Side-chain swaps in a minibinder against a cyclophilin TM1367-like domain

The target is a cyclophilin TM1367-like domain-containing protein from Hyphomicrobiales, possibly a single domain of it: MSTTVRITIGDTAIDAVCRDTPTARAVVEACPFTAEANVWGEEVFFSAPIDAGDEADQKQVVEPGEIAYWVQGGAIAIGFGPTPASTGDEIRLVAPTNIWADAVGDVRALKAAKAGDPVRVEAV

The starting design is an 85-residue minibinder: SREELYEKYYKLFVRVLYERKDPEFVKYLEKNPDLFEDLFELFFIVVVHNGKDTEEEAEKLAELILESIEEVFKEEEEKEKKKKQ

This is the structural model for those sequences.
């Protein structure tokens, strides 16, 4: 059984199918929560009220649809294209991150997100 | 005020860069001011909004961000050297 978390940013909703990881369990346990969106190149990130540590299989360069948690920044991050840290067309987050979920559908819908947009995260 | 916090953390971020990072990386950021500004803005958002608000915690975050990007810079420098061989 997997848990799905719905992340709504402004008018865009992304369903995230949780992986079996400590970070994913922490996110589900914290649901529902709200935050405010930040934009960093083709990445949206926002604070998550969770306490998770660095996992052994962290990634800095992510695949489209991989949903991350940046431990040192305390933030969930969703990259959908190049960021200021990227070289070429890679999706490179500022630092290694825990991958905790996989998006359903196309994360490029997040191009519509703007800094300051309300974020809601809820288990579905 | 936000302006006072901005100036305070800008000085801290600059200090970490110039005092602790490889001079070649410092020169690279000086030539790429948009990248520097994007890195600082990310740092500032996290410090102010996500609870990294002691100077010690902010300094550790600045070091982490700059070190991570310095590693990307070094990887790209190595790729360029191999292309010329």
């Amino acid at each position: 059984m997997s848990t799905t978390v719905r992340i709504t940013i402004g008018d865009t909703a992304i369903d995230a199918v949780c992986r079996d990881t400590p970070t994913a369990r922490a996110v589900v346990e914290a649901c529902p929560f709200t935050a405010e969106a930040n934009v960093w190149g083709e990445e949206v990130f926002f604070s998550a009220p969770i306490d998770a540590g660095d996992e052994a299989d962290q990634k800095q360069v992510v695949e489209p649809g991989e949903i991350a948690y940046w431990v040192q920044g305390g933030a969930i991050a969703i990259g959908f294209g190049p960021t200021p840290a990227s070289t070429g067309d890679e999706i490179r987050l500022v630092a290694p991150t825990n991958i905790w979920a996989d998006a359903v559908g196309d994360v490029r819908a997040l191009k519509a997100a703007k800094a300051g947009d309300p974020v809601r995260v809820e288990a579905v | 005020s936000r302006e006072e916090l901005y100036e305070k953390y800008y000085k801290l971020f600059v200090r970490v860069l110039y005092e602790r990072k490889d001079p070649e990386f410092v020169k690279y950021l000086e030539k790429n001011p948009d990248l520097f500004e994007d890195l600082f803005e990310l740092f500032f958002i996290v410090v102010v909004h996500n609870g990294k608000d002691t100077e010690e915690e902010a300094e550790k975050l600045a070091e982490l961000i700059l070190e991570s990007i310095e590693e990307v810079f070094k990887e790209e420098e190595e790729k360029e050297k191999k292309k010329k061989q």

The site centres on the target's aromatic strand residues W40, F45 and W70, together with V94 in a loop. Around them lie the target's P84 and its polar N38, S47, Q60 and Q72. The binder covers this surface with helices 3 and 4. All structures and changes in binding here come from computation, and none is measured. Each mutant is made from, and compared with, the best design so far, called the parent sequence.

The first mutant combines N50G and T54S. The binder's N50, in helix 3, hydrogen-bonds to target S47 and the backbone of G73, while its loop residue T54 has no lasting contact. In this mutant, predicted recognition of the target is about equal to that of the parent sequence. Neither new residue holds a contact, so the N50 bonds seem to add little, perhaps because water satisfies these groups equally well. Neither swap is kept.

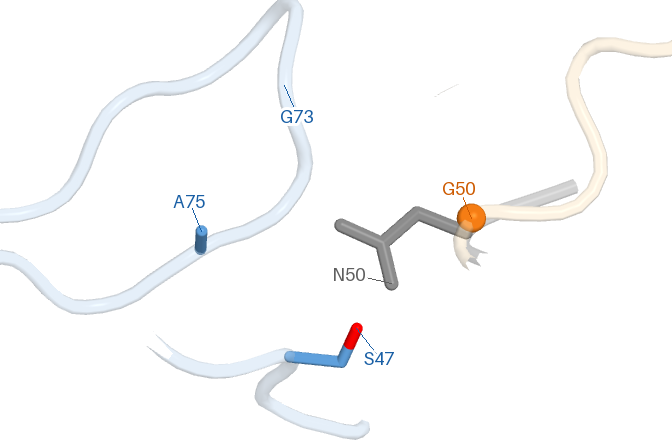
N50G near target S47, G73 and A75, with the old side chain in gray, the new residue in orange and target residues in blue. Dashes in these pictures mark polar contacts in a single prediction; the text counts only contacts that most of the models share.

K52S shortens a binder loop lysine that grazes target Q72. Here the swap keeps computed binding roughly steady and is not carried forward. S52 has no stable contact, and the hydrogen bonds from binder N50 to target S47 and from binder E76 to target T87 disappear. These contacts appear to be peripheral.

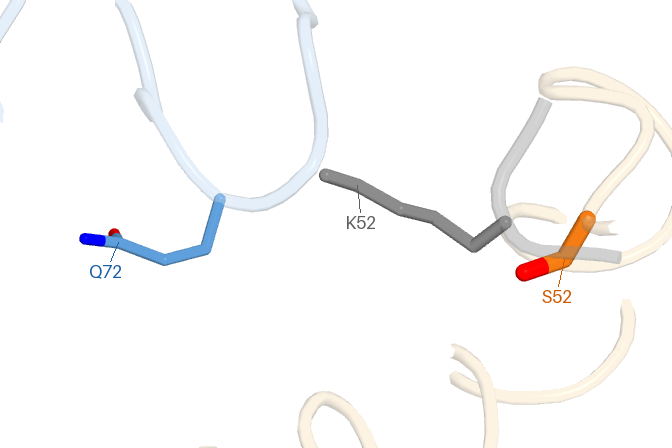
K52S beside target Q72.

L64A trims a helix 4 leucine that rests against target Q72. With this swap, binding is expected to stay about level with the parent sequence, which is retained. Alanine still reaches Q72. Binder S68 and I69 gain contact with target A95 and V94 respectively, while binder E76 loses its bond to target T87. The leucine's bulk is apparently dispensable.

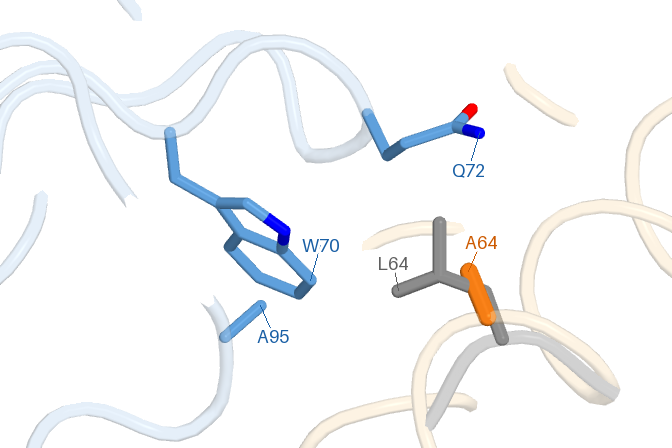
L64A with target W70, Q72 and A95.

L39P replaces a helix 3 leucine that lies against target W40. The prediction is that it weakens binding greatly, and it is dropped. The mutant cannot be placed reliably on the target, so there are no new contacts to read. Proline lacks the amide hydrogen needed for helical hydrogen bonding and probably distorts the helix that covers the aromatic patch.

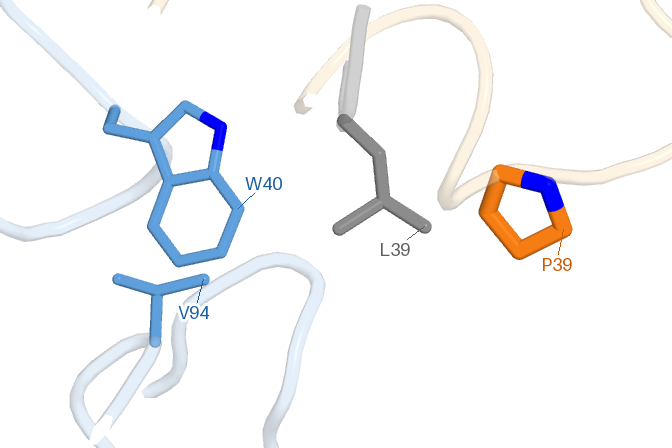
L39P overlaid on the pose of the parent sequence, with target W40 and V94.

H49Q and E63D come together. The binder's H49, in helix 3, only brushes target S47, and its E63, in helix 4, has no regular partner. In this mutant, predicted recognition of the target is improved over the parent sequence. Q49 hydrogen-bonds to target N38, and D63 stays off the target. Binder S68 gains target A95, and contact with target V94 passes from binder I65 to I69. Glutamine may suit this polar edge better than histidine, or helix 4 may settle differently, but neither swap can be credited alone. This mutant becomes the parent sequence.

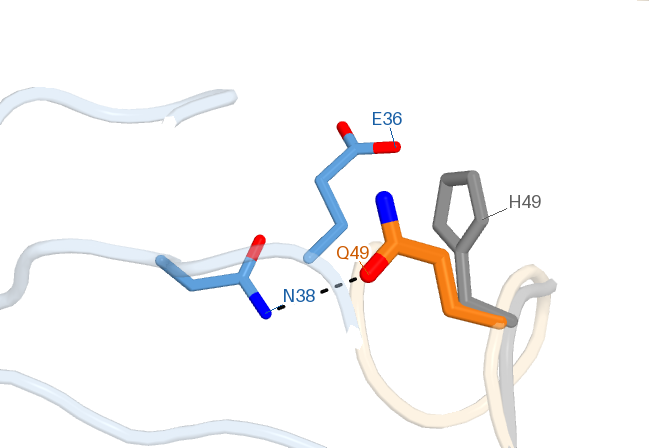
H49Q with target E36 and N38.

K52W is paired with L61A. The binder's K52 skims target Q72, while its L61, in helix 4, sits against both W70 and Q72 of the target. Here the pair lowers computed binding sharply and is discarded. W52 leans on Q72, but A61 no longer reaches the target. Binder E75 gains a salt bridge to target R92, while binder I45 leaves target N38 and binder S68 loses its bond to target Q60. A gap beside W70 is a plausible cause, though the bulky tryptophan may share the blame.

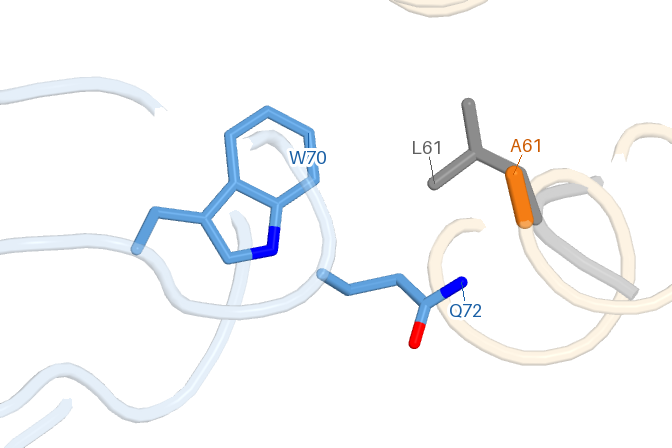
L61A with target W70 and Q72.

I45Y enlarges a helix 3 residue that touches target N38 and F45. Once tyrosine is in place, binding is expected to decrease relative to the parent sequence, so isoleucine stays. Y45 keeps both contacts, adds target F46 and hydrogen-bonds to the backbone of target E36 and S47. However, binder Q49, L61 and S68 lose their contacts with target N38, Q72 and A95 respectively. The ring may shift the whole binder, at a cost that neither its own bonds nor new contacts elsewhere with target G74 and V94 repay.

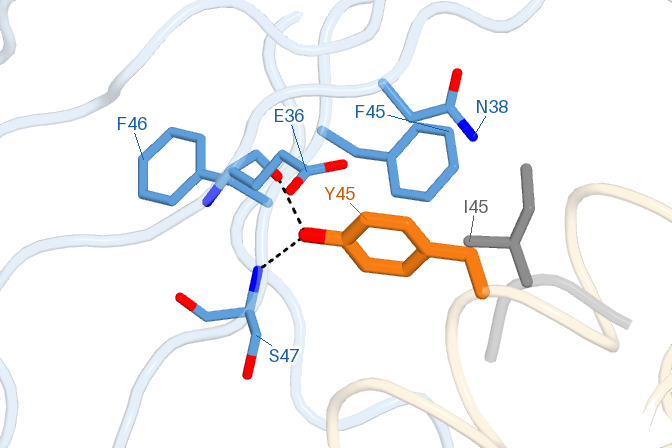
I45Y among target E36, N38, F45, F46 and S47.

N50G now appears alone, removing the binder side chain that bonds to target S47 and G73. Going by the prediction, my guess is that it leaves binding essentially unchanged. Glycine keeps only a glancing contact with S47, which again suggests that these hydrogen bonds bring little net benefit. The parent sequence keeps N50.

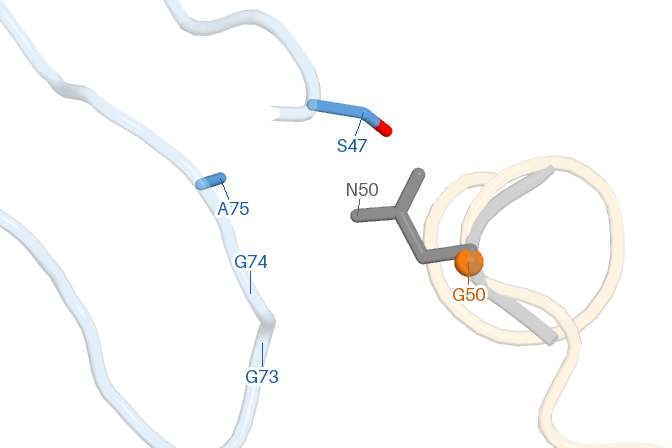
N50G with target S47, G73, G74 and A75.

V46I adds a carbon to a helix 3 valine nestled against target W70 and G73. In this mutant, modelled recognition of the target roughly matches that of the parent sequence. I46 also reaches target F45, and binder N50 gains a bond to the backbone of target G74, while binder S68 loses target A95. There seems to be room for a slightly larger side chain but no reward for it, and valine remains.

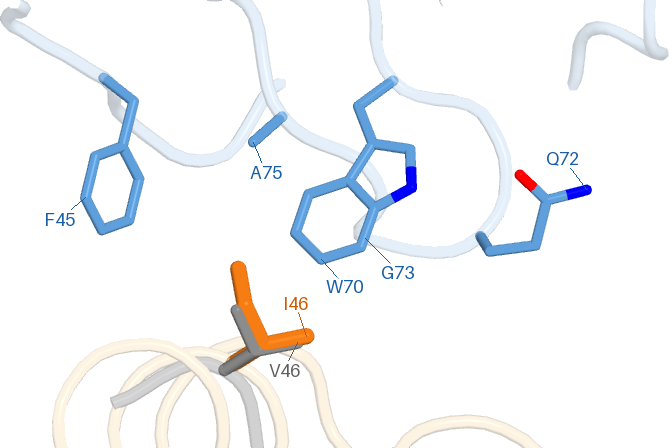
V46I with target F45, W70, Q72, G73 and A75.

L64M and S68V both alter helix 4. Binder L64 touches target Q72, and binder S68 touches target A95 while hydrogen-bonding to target Q60 and the V94 backbone. Here the pair lowers predicted binding and is set aside. M64 spreads across target W70, Q72 and A95, while V68 trades the serine's contacts for target P96. Binder I65 replaces I69 against target V94. A branched valine may fit poorly so close to the target loop, but its effect cannot be separated from the methionine's.

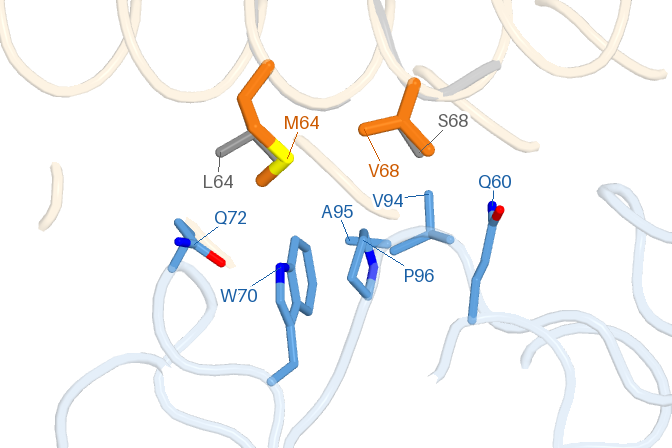
S68V and L64M with target Q60, W70, Q72, V94, A95 and P96.

N50G is next combined with S68P. Binder N50 bonds to target S47 and G73, and binder S68 engages target Q60, V94 and A95. With both swaps, binding is expected to fall far below that of the parent sequence, and neither is kept. G50 has no persistent contact, and P68 retains only A95. Since N50G alone is about neutral in the same background, proline is the likely cause, probably by disturbing helix 4.

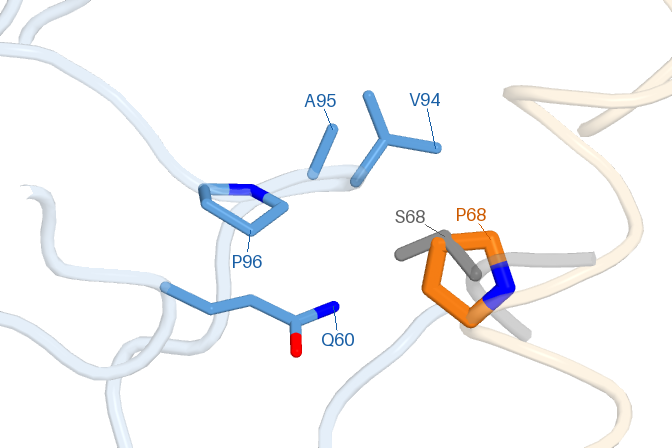
S68P with target Q60, V94, A95 and P96.

E76F replaces a helix 4 glutamate that lies against target T87. My reading of the prediction is that binding hardly changes, and glutamate stays. The phenylalanine makes only marginal contact with T87, suggesting that this end of the site offers a ring little surface to bury.

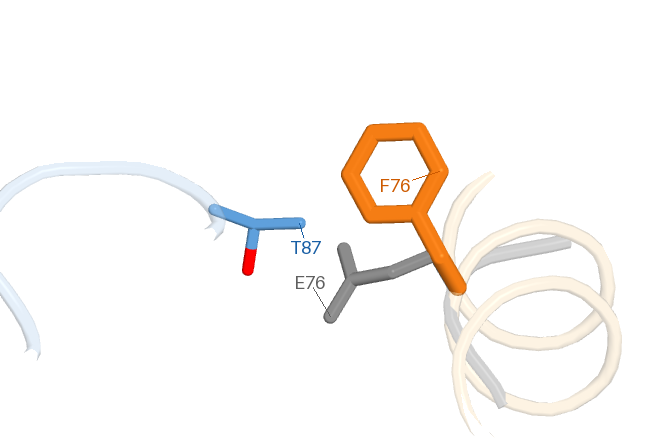
E76F beside target T87.

L35E puts a charge in place of the helix 3 leucine that covers target P84. In this mutant, predicted recognition of the target is much poorer than in the parent sequence, and the swap is rejected. E35 scarcely reaches P84, and binder L39, L61 and I69 lose target W40, Q72 and V94 respectively, although binder I65 picks up V94. A carboxylate is costly to strip of water against a nonpolar proline ring, and losing this anchor may unsettle both helices.

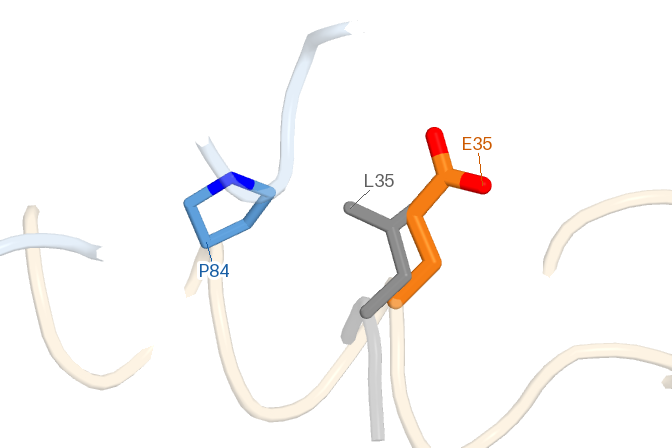
L35E beside target P84.

L35E and I45Y are then combined, changing the binder leucine on target P84 and the isoleucine on target N38 and F45. Here the swaps lower modelled binding by a wide margin, and the parent sequence stands. Y45 again bonds to the backbone of target E36 and S47, and binder E75 forms a salt bridge with target R92. Yet E35 hardly meets P84, binder D38 leaves it too, and binder Q49 loses target N38. Added polar contacts apparently cannot replace the nonpolar cover on P84.

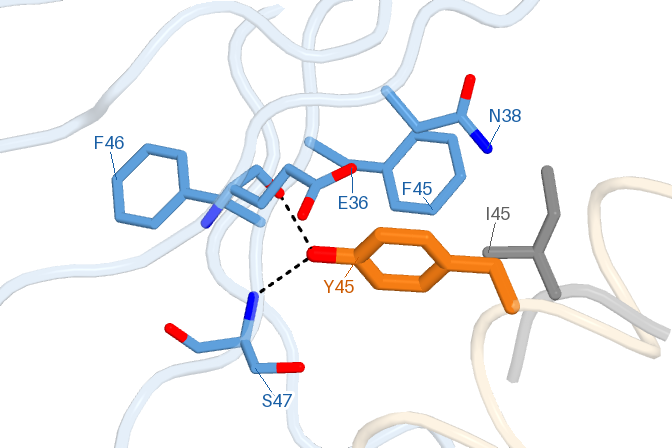
I45Y in the double mutant, with target E36, N38, F45, F46 and S47.

Q49A removes the helix 3 amide that hydrogen-bonds to target N38. With alanine there, binding is expected to stay about level with the parent sequence, which keeps Q49. A49 merely brushes target S47. The N38 bond is therefore unlikely to explain the earlier gain from H49Q and E63D. Removal of histidine or the arrival of D63 may matter more, but the contacts do not settle it.

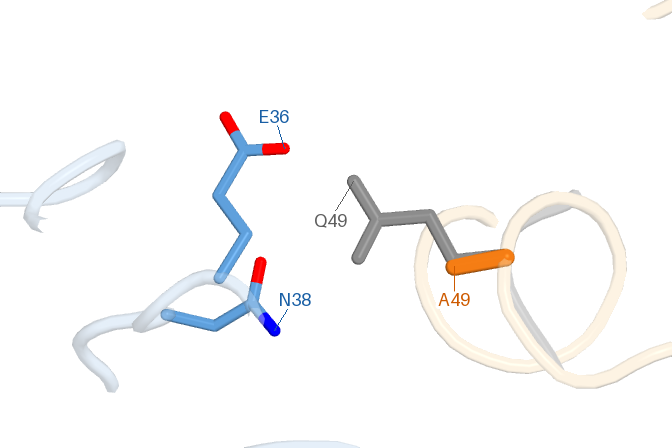
Q49A with target E36 and N38.

L64N puts a small amide in place of the helix 4 leucine beside target Q72. The prediction is that it strengthens binding, and this mutant becomes the parent sequence. N64 keeps the Q72 contact and hydrogen-bonds to target W70. Binder I65 regains target V94, while binder S68 gives up its bonds to target Q60 and V94. Alanine at position 64 is about neutral in the starting design, so the benefit probably comes from a polar partner for the tryptophan's ring NH rather than from simply removing leucine.

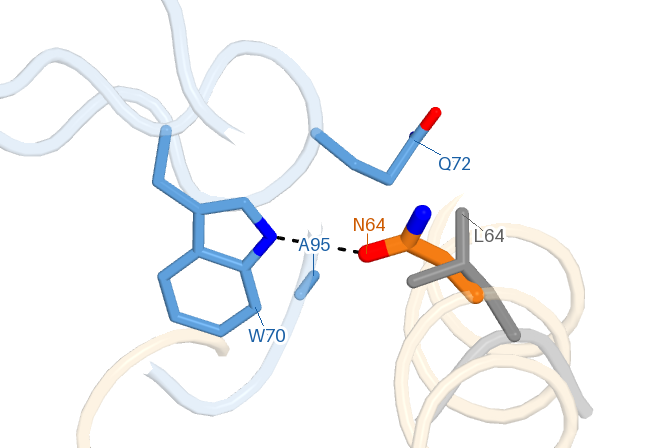
L64N with target W70, Q72 and A95.

N50S shortens the binder asparagine that bonds to target S47 and the G73 backbone. In this mutant, computed recognition of the target is on a par with the parent sequence, and the swap is not adopted. Serine makes no sustained contact, which agrees with the glycine result that this side chain probably contributes little.

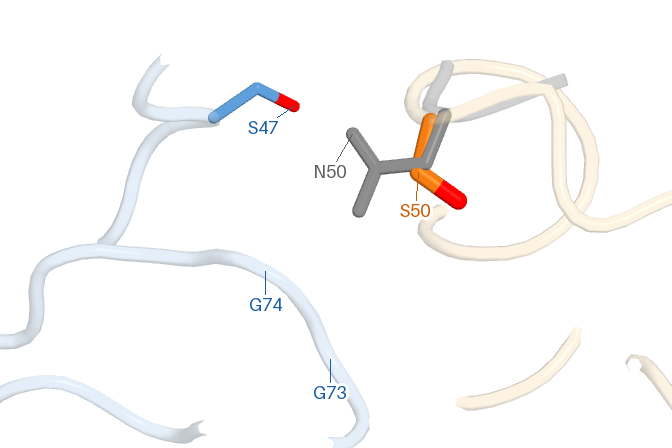
N50S with target S47, G73 and G74.

V46T introduces a hydroxyl where the binder's valine meets target W70 and G73. Here the swap keeps predicted binding about steady and is not taken up. Threonine holds the same contacts. Valine, isoleucine and threonine all branch at the beta carbon, and that shared shape may be enough at this position.

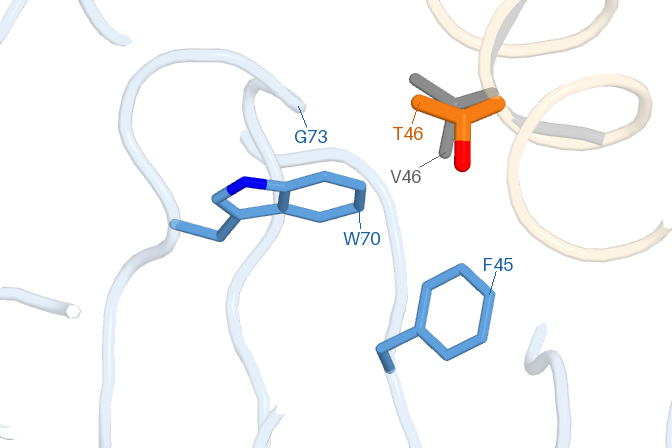
V46T with target F45, W70 and G73.

The best design overall carries H49Q, E63D and L64N, has a confidently modelled interface and is predicted to bind better than the start: SREELYEKYYKLFVRVLYERKDPEFVKYLEKNPDLFEDLFELFFIVVVQNGKDTEEEAEKLADNILESIEEVFKEEEEKEKKKKQ

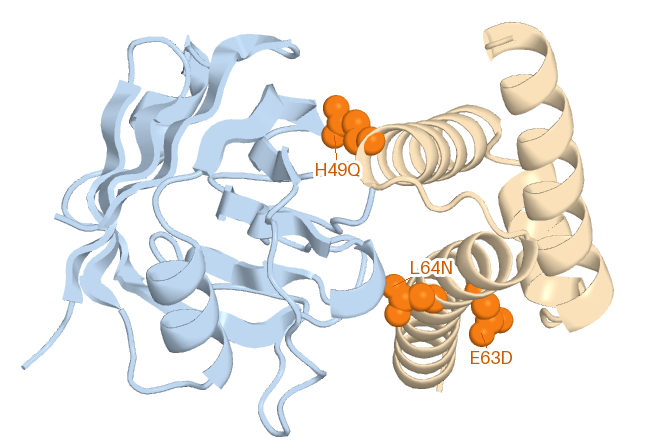
The whole final complex, with the target in pale blue, the binder in pale orange and side chains that differ from the start as orange spheres.

For this target, the predictions favor two unbroken helices that lay aliphatic side chains over target W40, F45, W70, P84 and V94. The binder's L42 sits at the centre, supported by I65 and I69, though no swap tests these three. Binder position 35 favors a nonpolar residue against target P84, and L39 covers target W40. Position 45 favors isoleucine over tyrosine, position 46 accepts valine, isoleucine or threonine, and position 61 probably needs leucine's reach, although that evidence comes from a double swap.

Among the binder's polar residues, the predictions most clearly favor asparagine at 64, bonded to target W70. They also favor Q49 and D63 taken together, with alanine serving about as well at 49. Positions 50, 52 and 76 tolerate the single swaps tried. The changes to avoid are proline within either interface helix, a negative charge at 35, a bulky ring at 45, and the pairs K52W with L61A and L64M with S68V. Extra hydrogen bonds or salt bridges are not expected to help when they come at the expense of the existing fit.